The starting design is an antibody Fv modelled against the C2 domain of human protein kinase C eta, where it sits mainly over a short helix. All structures and binding effects described here are computed, not measured.

Target: MSSGTMKFNGYLRVRIGEAVGLQPTRWSLRHSLFKKGHQLLDPYLTVSVDQVRVGQTSTKQKTNKPTYNEEFCANVTDGGHLELAVFHETPLGYDHFVANCTLQFQELLRTTGASDTF

Starting design: VH: EVQLVESGGGLVQPGRSLRLSCTASGFTFSKYIMSWVRQAPGKGLEWVAEIDKIDGIIHTEYAESVKGRFTISRDDSKSIVYLQMNSLRTEDTALYYCTRFYVIKDPYIRVYYDYMDVWGKGTTVTVSS VL: DIQMTQSPSSVSASVGDRVTITCRASQSINNNLNWYQQKPGKAPKLLIYAASRLQSGVPSRFSGSGSGTDFTLTISSLQPEDFASYFCQQVLYFPLTFGGGTKVEME

Co-folded model of the target and the binder:
């Protein structure tokens, strides 16, 4: 048996509180010019397991420190990775990537706390 | 077919000014992000400045090392991008390339990718006393 | 500013060798990384965009991998025309930044 990666099987509950330290991207700055020169993001956050979308927060306008307090649940079979990604919303429908954090379930399961801050 | 041709380089003394021009042909110039990249002799690549036109609004960005001294501009009717270089320093000595960004849309994940797909041959700027 | 740390600065290799070049970003850029090739006296040429997507017309011996902060360009079997300098570039945050370059030389 190869050494390895343990997969997660179970019920996943993720609560998204806030995101801090977000920086404008090259593309979000282009969008802010459409909005009269504001350099602030219109961020929303997506939650995915192994590239399957679990949920998406509301969009907060004109903030680099959005507070969401939103919760998402999913039953996960053979889960490898949890991805949190932040996008800048645009009216044109092509939203811009801002930042992400990818977590392996193997690492999450190794810790004794069932919750984490990212 | 698609070409970028730089001109305006030369030998100048520190503190003086030069204006570089980049003439574009073979594509719809007004639709593209244009940029300047420089390369000092025997050194790597350094991004200098970028100019974009979004819904009629000009957007520019600069490397910190040139901000306040260099100005990028464009004349879409002539398909020319300029780099006005004021208060030149010896560390500005380099081969200056004009570049075009190509933008790819991915409709599935709804993101943009881009890269510098067309480069000119460059024009040399030497700042020396 | 995002610092792009590229290594090695040079490598001596022979035709047929596997060459690996790495690029590390000082913070996550997801897959917003391009690789360029520059031959002496010539302008750079795009090889790979979006970290792993091969540009049209680029030989399949070139490949890119990585996401986040750590990226790799691999030449699976070096050819005579591959002796050149290679640069990574991040395009997510201003200022756009290049790695310091890797010169691939004949041994």
């Amino acid at each position: 048996m190869s050494s390895g990666t343990m997969k997660f099987n179970g019920y996943l509950r993720v609560r998204i509180g806030e995101a801090v330290g977000l920086q404008p991207t090259r593309w979000s700055l282009r969008h802010s010019l459409f909005k009269k020169g504001h350099q602030l993001l219109d961020p929303y956050l997506t939650v995915s397991v192994d590239q399957v979308r679990v949920g998406q927060t509301s969009t907060k306008q004109k903030t680099n420190k959005p507070t969401y307090n939103e919760e998402f649940c999913a039953n996960v079979t053979d889960g490898g990775h949890l991805e949190l990604a932040v996008f800048h919303e645009t009216p044109l429908g092509y939203d811009h990537f801002v930042a992400n954090c990818t977590l392996q379930f193997q690492e999450l399961l190794r810790t004794t706390g069932a919750s984490d801050t990212f | 077919e698609v070409q970028l041709v730089e001109s305006g380089g030369g030998l100048v003394q520190p503190g003086r000014s030069l204006r570089l021009s980049c003439t574009a042909s073979g594509f719809t110039f007004s639709k593209y992000i244009m940029s300047w990249v420089r390369q000092a002799p025997g050194k790597g690549l350094e991004w200098v400045a970028e100019i974009d036109k979004i819904d009629g609004i000009i957007h520019t960005e600069y490397a910190e090392s040139v901000k306040g001294r260099f100005t990028i501009s464009r004349d879409d009717s002539k398909s020319i991008v300029y780099l006005q270089m004021n208060s030149l320093r010896t560390e500005d000595t380099a081969l200056y390339y004009c570049t075009r960004f190509y933008v790819i849309k991915d409709p599935y994940i709804r993101v943009y990718y881009d890269y510098m797909d067309v480069w000119g041959k460059g024009t040399t700027v030497t700042v020396s006393s | 500013d995002i610092q792009m740390t590229q290594s090695p600065s040079s490598v001596s290799a022979s035709v047929g060798d596997r060459v690996t070049i790495t690029c590390r970003a000082s913070q996550s850029i997801n897959n917003n990384l391009n690789w360029y090739q520059q031959k002496p006296g010539k302008a750079p040429k795009l090889l790979i965009y979006a970290a792993s997507r091969l540009q049209s017309g680029v030989p399949s011996r070139f490949s890119g991998s990585g996401s986040g902060t750590d990226f790799t360009l691999t030449i699976s079997s070096l050819q005579p025309e591959d002796f050149a300098s290679y640069f990574c570039q991040q395009v997510l945050y201003f200022p756009l930044t290049f790695g310091g370059g890797t010169k691939v030389e004949m041994e």

Numbering is sequential along each chain. Binder residues are marked VH or VL, and unmarked residues belong to the target.

Arg26 forms salt bridges with VH Glu50 and VH Asp114, makes a backbone hydrogen bond with VL Leu92, and rests against VH Phe101, VL Phe94 and VL Leu96. Arg30 pairs with VH Asp52. VH Val103 and VH Tyr112 lie against Trp27, while VL Tyr93 covers Gln23, Pro24 and Thr25.

Round 1. What does VH D52I + VH R110P + VH V111P + VL V91A do?

Result: The combination is probably less likely to bind, by the model, so the starting design stays. No reliable placement emerges. Isoleucine cannot keep the salt bridge from VH Asp52 to Arg30, a plausible cost since the other replaced residues make little or no contact, but no substitution is isolated.

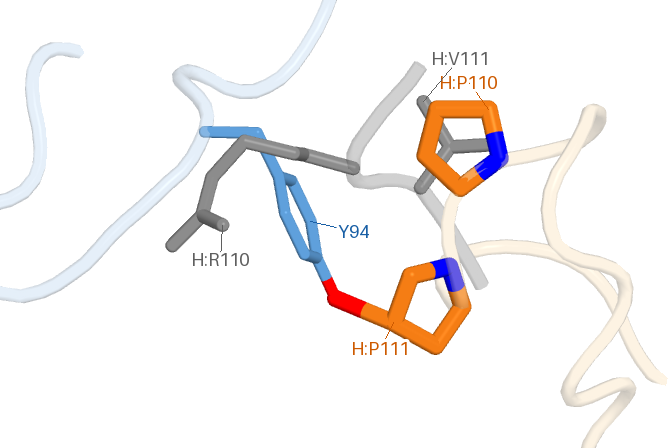
VH R110P + VH V111P near Tyr94, with the old binder overlaid on the new pose, old side chains gray, new ones orange and target residues blue. Only one of the repeated predictions is pictured each time, with dashes for its possible hydrogen bonds; the text follows the consensus of the predictions, so the two can differ.

Round 2. How does VH Y112P fare?

Result: It is predicted to be tolerated, without gain, and is not kept. Proline meets Trp27 as tyrosine does, suggesting that this contact needs no aromatic ring. The binder shifts, bringing VH Pro107 against Tyr94 and drawing VL Tyr93 off Pro24.

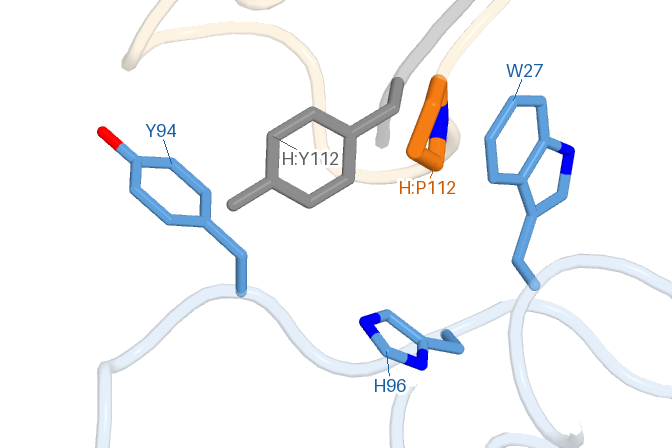
VH Y112P with Trp27, Tyr94 and His96.

Round 3. What follows from VH I109P + VH R110P + VH Y112P + VL V91A?

Result: The modelled interaction gets stronger, and this becomes the best design so far. Beforehand, VH Ile109 has no steady partner and VH Arg110 only grazes Asp95. In the shifted pose, VH Pro109 rests on Ala85 and Phe87, VH Pro110 on Phe87, and VH Pro112 on Phe97 as well as Trp27. VH Tyr108 reaches Ser48 and Arg53, while VL Ala91 remains marginal. The prolines may stiffen CDR-H3 and present nonpolar rings to the target's hydrophobic strands, though the credit belongs to the whole set.

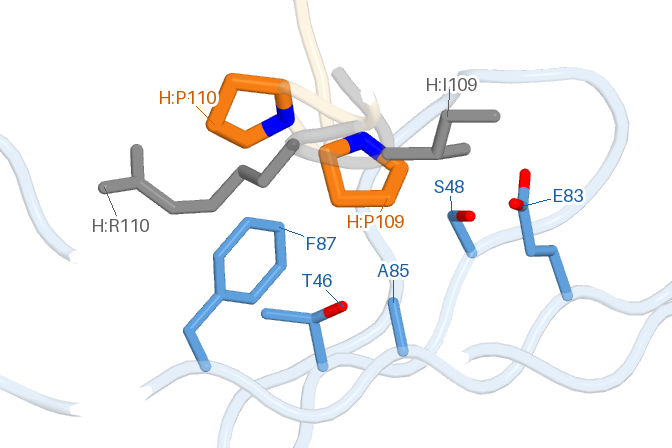
VH I109P + VH R110P with Glu83, Ala85 and Phe87, the old binder overlaid on the new pose.

Round 4. What is the effect of VH G56D + VH P109S + VH P110R + VL N30Y?

Result: The set is predicted to be very damaging and is dropped. The model cannot place this binder with confidence. Polar residues replace both prolines on Phe87, and the VL Asn30 side chain that hydrogen-bonds to Asn100 is gone. Either loss could matter, whereas VH Gly56 has no steady contact to lose.

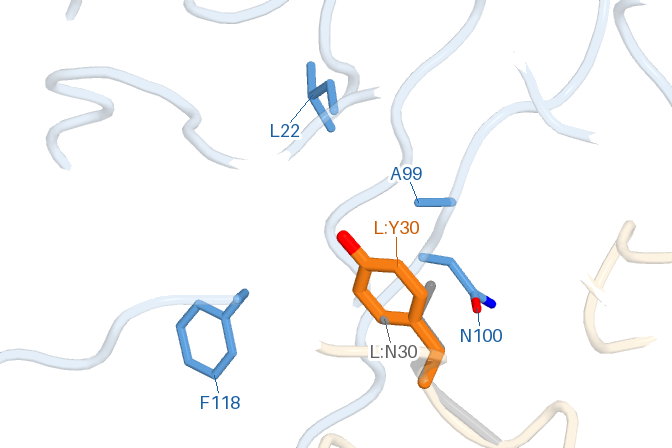
VL N30Y with Leu22, Ala99, Asn100 and Phe118, the old binder overlaid on the new pose.

Round 5. How does the design respond to VH V111F + VH D114F + VL R53N + VL F94D?

Result: Binding is predicted to weaken greatly, and nothing is kept. The pose is uncertain, but the old contacts suggest why. VH Asp114 pairs with Arg26 and Arg30, which phenylalanine cannot do by charge, and VL Phe94 covers Arg26 and Leu29 with a ring that aspartate lacks. VH Val111, against Phe97, and VL Arg53, at the fringe, change too, so the blame cannot be assigned.

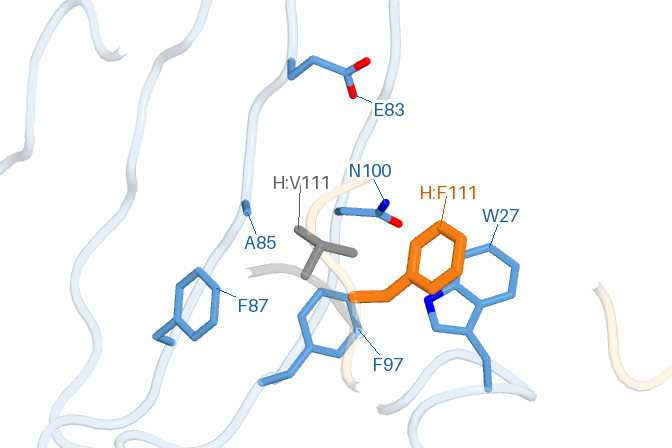
VH V111F with Trp27, Glu83, Ala85, Phe87, Phe97 and Asn100.

Round 6. What does VH I54K do?

Result: It is predicted to be harmless but no help, so isoleucine stays. Lysine gives up isoleucine's contact with Arg30 and merely brushes His31 and Tyr94. VH His59 picks up Leu29 and Arg30, and VH Lys105 hydrogen-bonds to Tyr94, which may compensate.

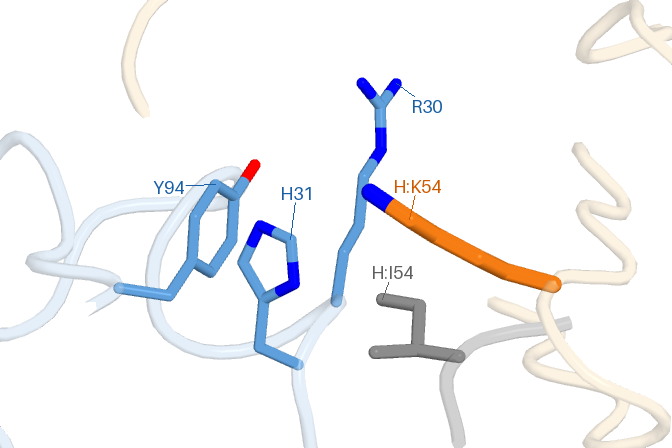
VH I54K with Arg30, His31 and Tyr94.

Round 7. How does VH V111I fare?

Result: The substitution is predicted to strengthen binding and is carried forward. Valine contacts only Phe97, whereas isoleucine also reaches Glu83, Ala85 and Asn100. Its extra carbon appears to fill space over the strands while preserving the branched shape. VH Asp106 also no longer lies close to Glu83, possibly easing repulsion between the acids.

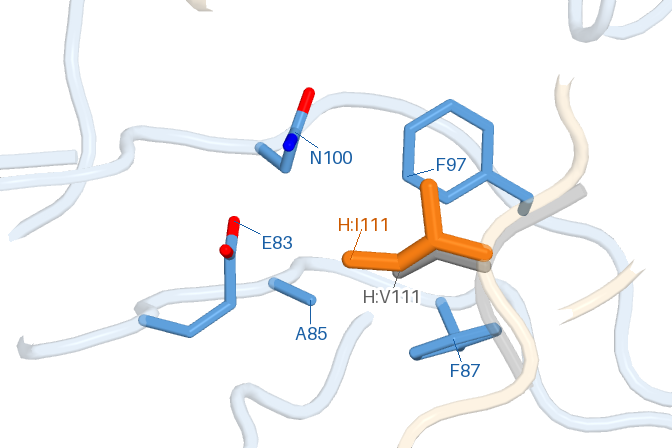
VH V111I with Glu83, Ala85, Phe87, Phe97 and Asn100.

Round 8. What follows from VL F94W?

Result: This is predicted to be advantageous and joins the best design so far. Tryptophan keeps phenylalanine's contacts with Arg26 and Leu29 and adds Arg30. The broader ring probably suits this helix because it can lie against both leucine and the long arginine side chains.

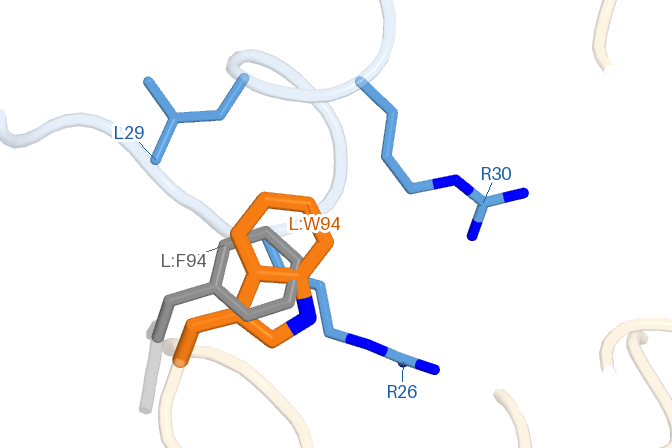
VL F94W with Arg26, Leu29 and Arg30.

Round 9. What is the effect of VH P112F?

Result: The variant is far less likely to bind, by the model, and proline stays. Proline sits against Trp27 and Phe97, but phenylalanine yields no dependable pose. Tyrosine fits here in the starting design, so the trouble may be specific to the remodelled loop, which could need proline's compactness or constrained backbone.

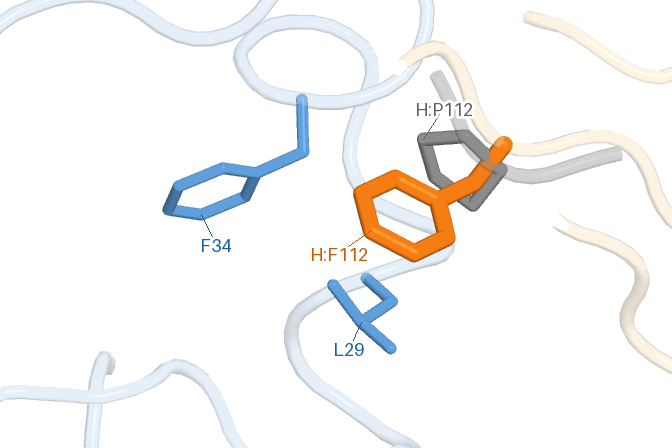
VH P112F with Leu29 and Phe34, the old binder overlaid on the new pose.

Round 10. What happens with VH Y108Q?

Result: The modelled interaction gets much weaker, so tyrosine is retained. Glutamine still hydrogen-bonds to Arg53 and now meets Gln51, but loses tyrosine's contacts with Thr46 and Ser48. The ring's coverage of that strand seems to supply something a hydrogen bond alone cannot.

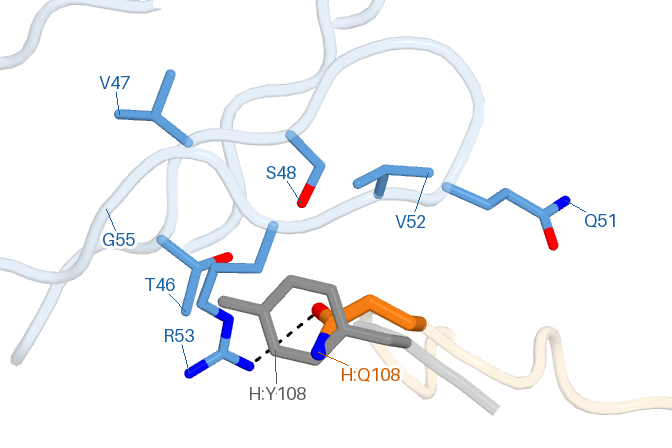
VH Y108Q with Thr46, Ser48, Gln51 and Arg53.

Round 11. How does VH P109I fare?

Result: Restoring isoleucine is predicted to be very harmful, and it is not adopted. Proline lies on Ala85 and Phe87, and without it the binder's placement becomes uncertain. Since isoleucine is also nonpolar, proline's shape and hold on the backbone probably matter more than hydrophobicity alone.

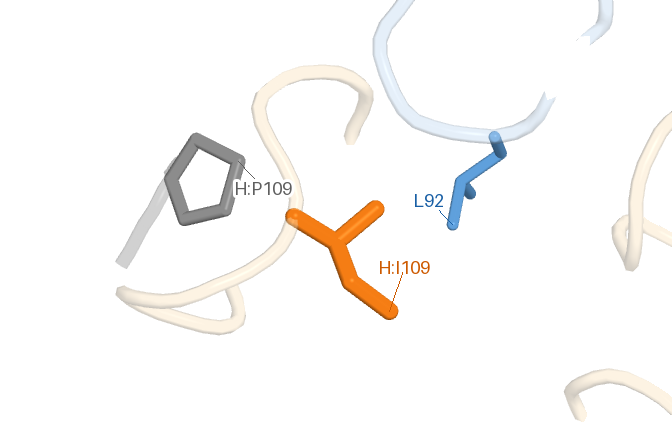
VH P109I with target Leu92, the old binder overlaid on the new pose.

Round 12. What does VL R53Y do?

Result: It is predicted to weaken binding sharply and is discarded. VL Arg53 only skims Gln51, yet tyrosine leaves the model without a trustworthy pose. The contacts do not explain so large an effect.

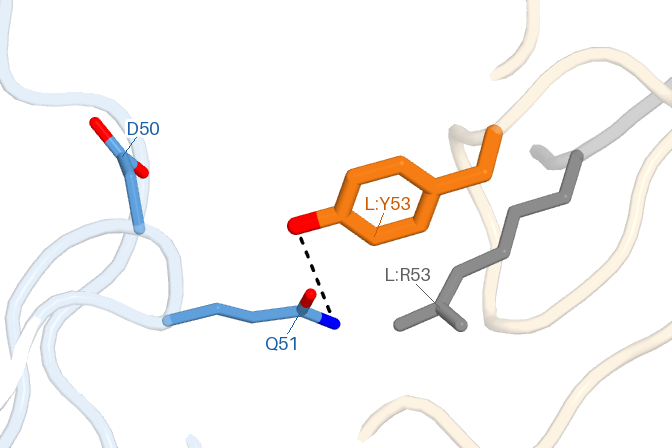
VL R53Y with Asp50 and Gln51.

Round 13. What follows from VH I58Y?

Result: The design is less likely to bind, by the model, so isoleucine remains. Neither residue contacts the target steadily. Elsewhere, VL Tyr93 loses Gln23 and Pro24 while VL Asn30 gains Cys101 and Thr102, so the cost may be indirect.

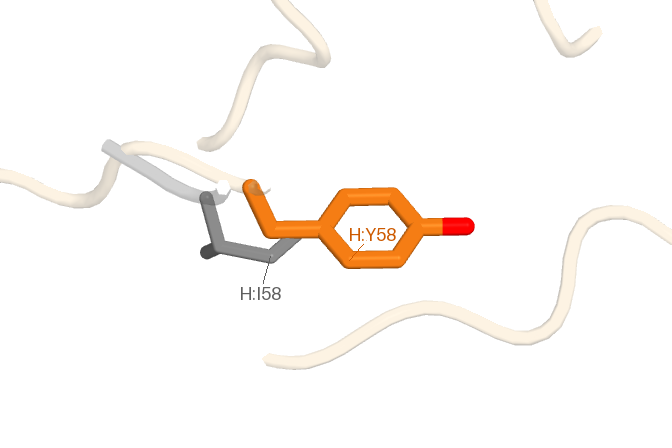
VH I58Y, with no target residue near enough to draw.

Round 14. What happens with VH I111P + VH P112I + VL N30Y + VL W94L?

Result: Together they are predicted to be highly damaging, and none is kept. No convincing pose is found. The set replaces VH Ile111 on the strands, VH Pro112 against Trp27 and Phe97, VL Asn30 at Asn100, and VL Trp94 on the helix. Any of these losses could contribute.

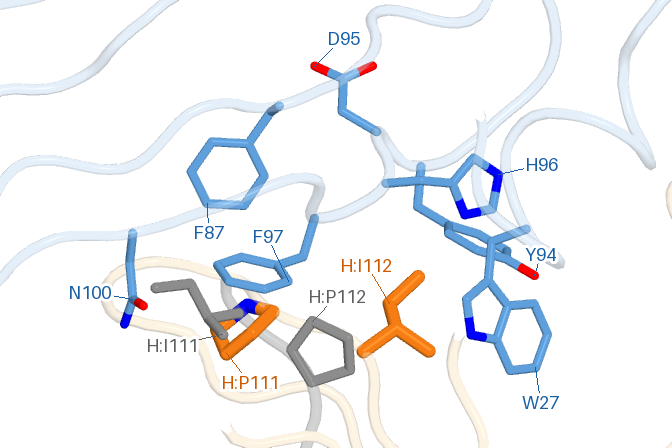
VH P112I + VH I111P with Trp27, Phe87, Phe97 and Asn100.

Round 15. What is the effect of VL Q27S?

Result: Predicted binding is essentially unchanged, and glutamine stays. Glutamine only grazes Gln23 and serine has no steady partner, consistent with a peripheral position.

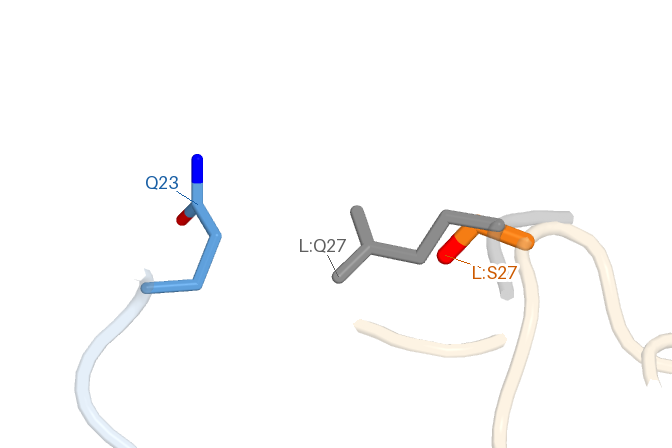
VL Q27S with Gln23.

The best design overall is that of round 8, carrying VH I109P + VH R110P + VH V111I + VH Y112P + VL V91A + VL F94W. By the model, it is far more likely to bind than the starting design, although confidence in its interface is moderate.

Final design: VH: EVQLVESGGGLVQPGRSLRLSCTASGFTFSKYIMSWVRQAPGKGLEWVAEIDKIDGIIHTEYAESVKGRFTISRDDSKSIVYLQMNSLRTEDTALYYCTRFYVIKDPYPPIPYDYMDVWGKGTTVTVSS VL: DIQMTQSPSSVSASVGDRVTITCRASQSINNNLNWYQQKPGKAPKLLIYAASRLQSGVPSRFSGSGSGTDFTLTISSLQPEDFASYFCQQALYWPLTFGGGTKVEME

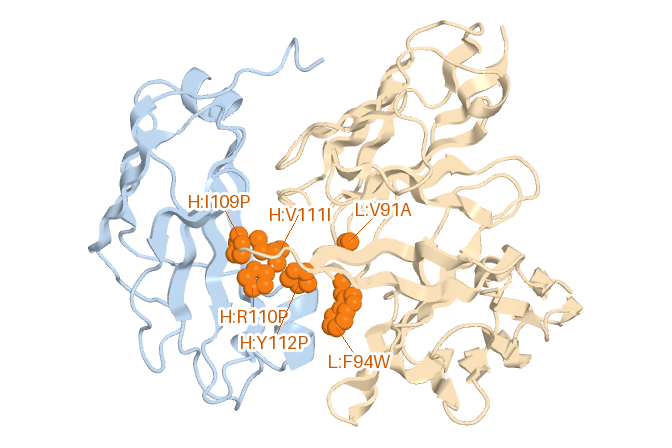
The whole final complex, with the target pale blue, the binder pale orange and side chains that differ from the start as orange spheres.

The predictions favor a binder that holds both the target's helix and its neighboring strands. At the helix, the favored design keeps acids at VH 50, 52 and 114 for Arg26 and Arg30, with a broad aromatic ring at VL 94. Over the strands, the predictions prefer tyrosine at VH 108, prolines at VH 109 and 112, and isoleucine at VH 111, giving a compact nonpolar surface for Ala85, Phe87 and Phe97. VH Pro110 and the hydrogen-bonding VL Asn30 complete this patch, although their value, like that of the acids, is never tested alone.

The predictions argue against trading the prolines at VH 109 and 112 for larger hydrophobic residues, replacing the VH Tyr108 ring with a flexible polar chain, or placing tyrosine at VL 53 or VH 58, even though those two positions hardly meet the target.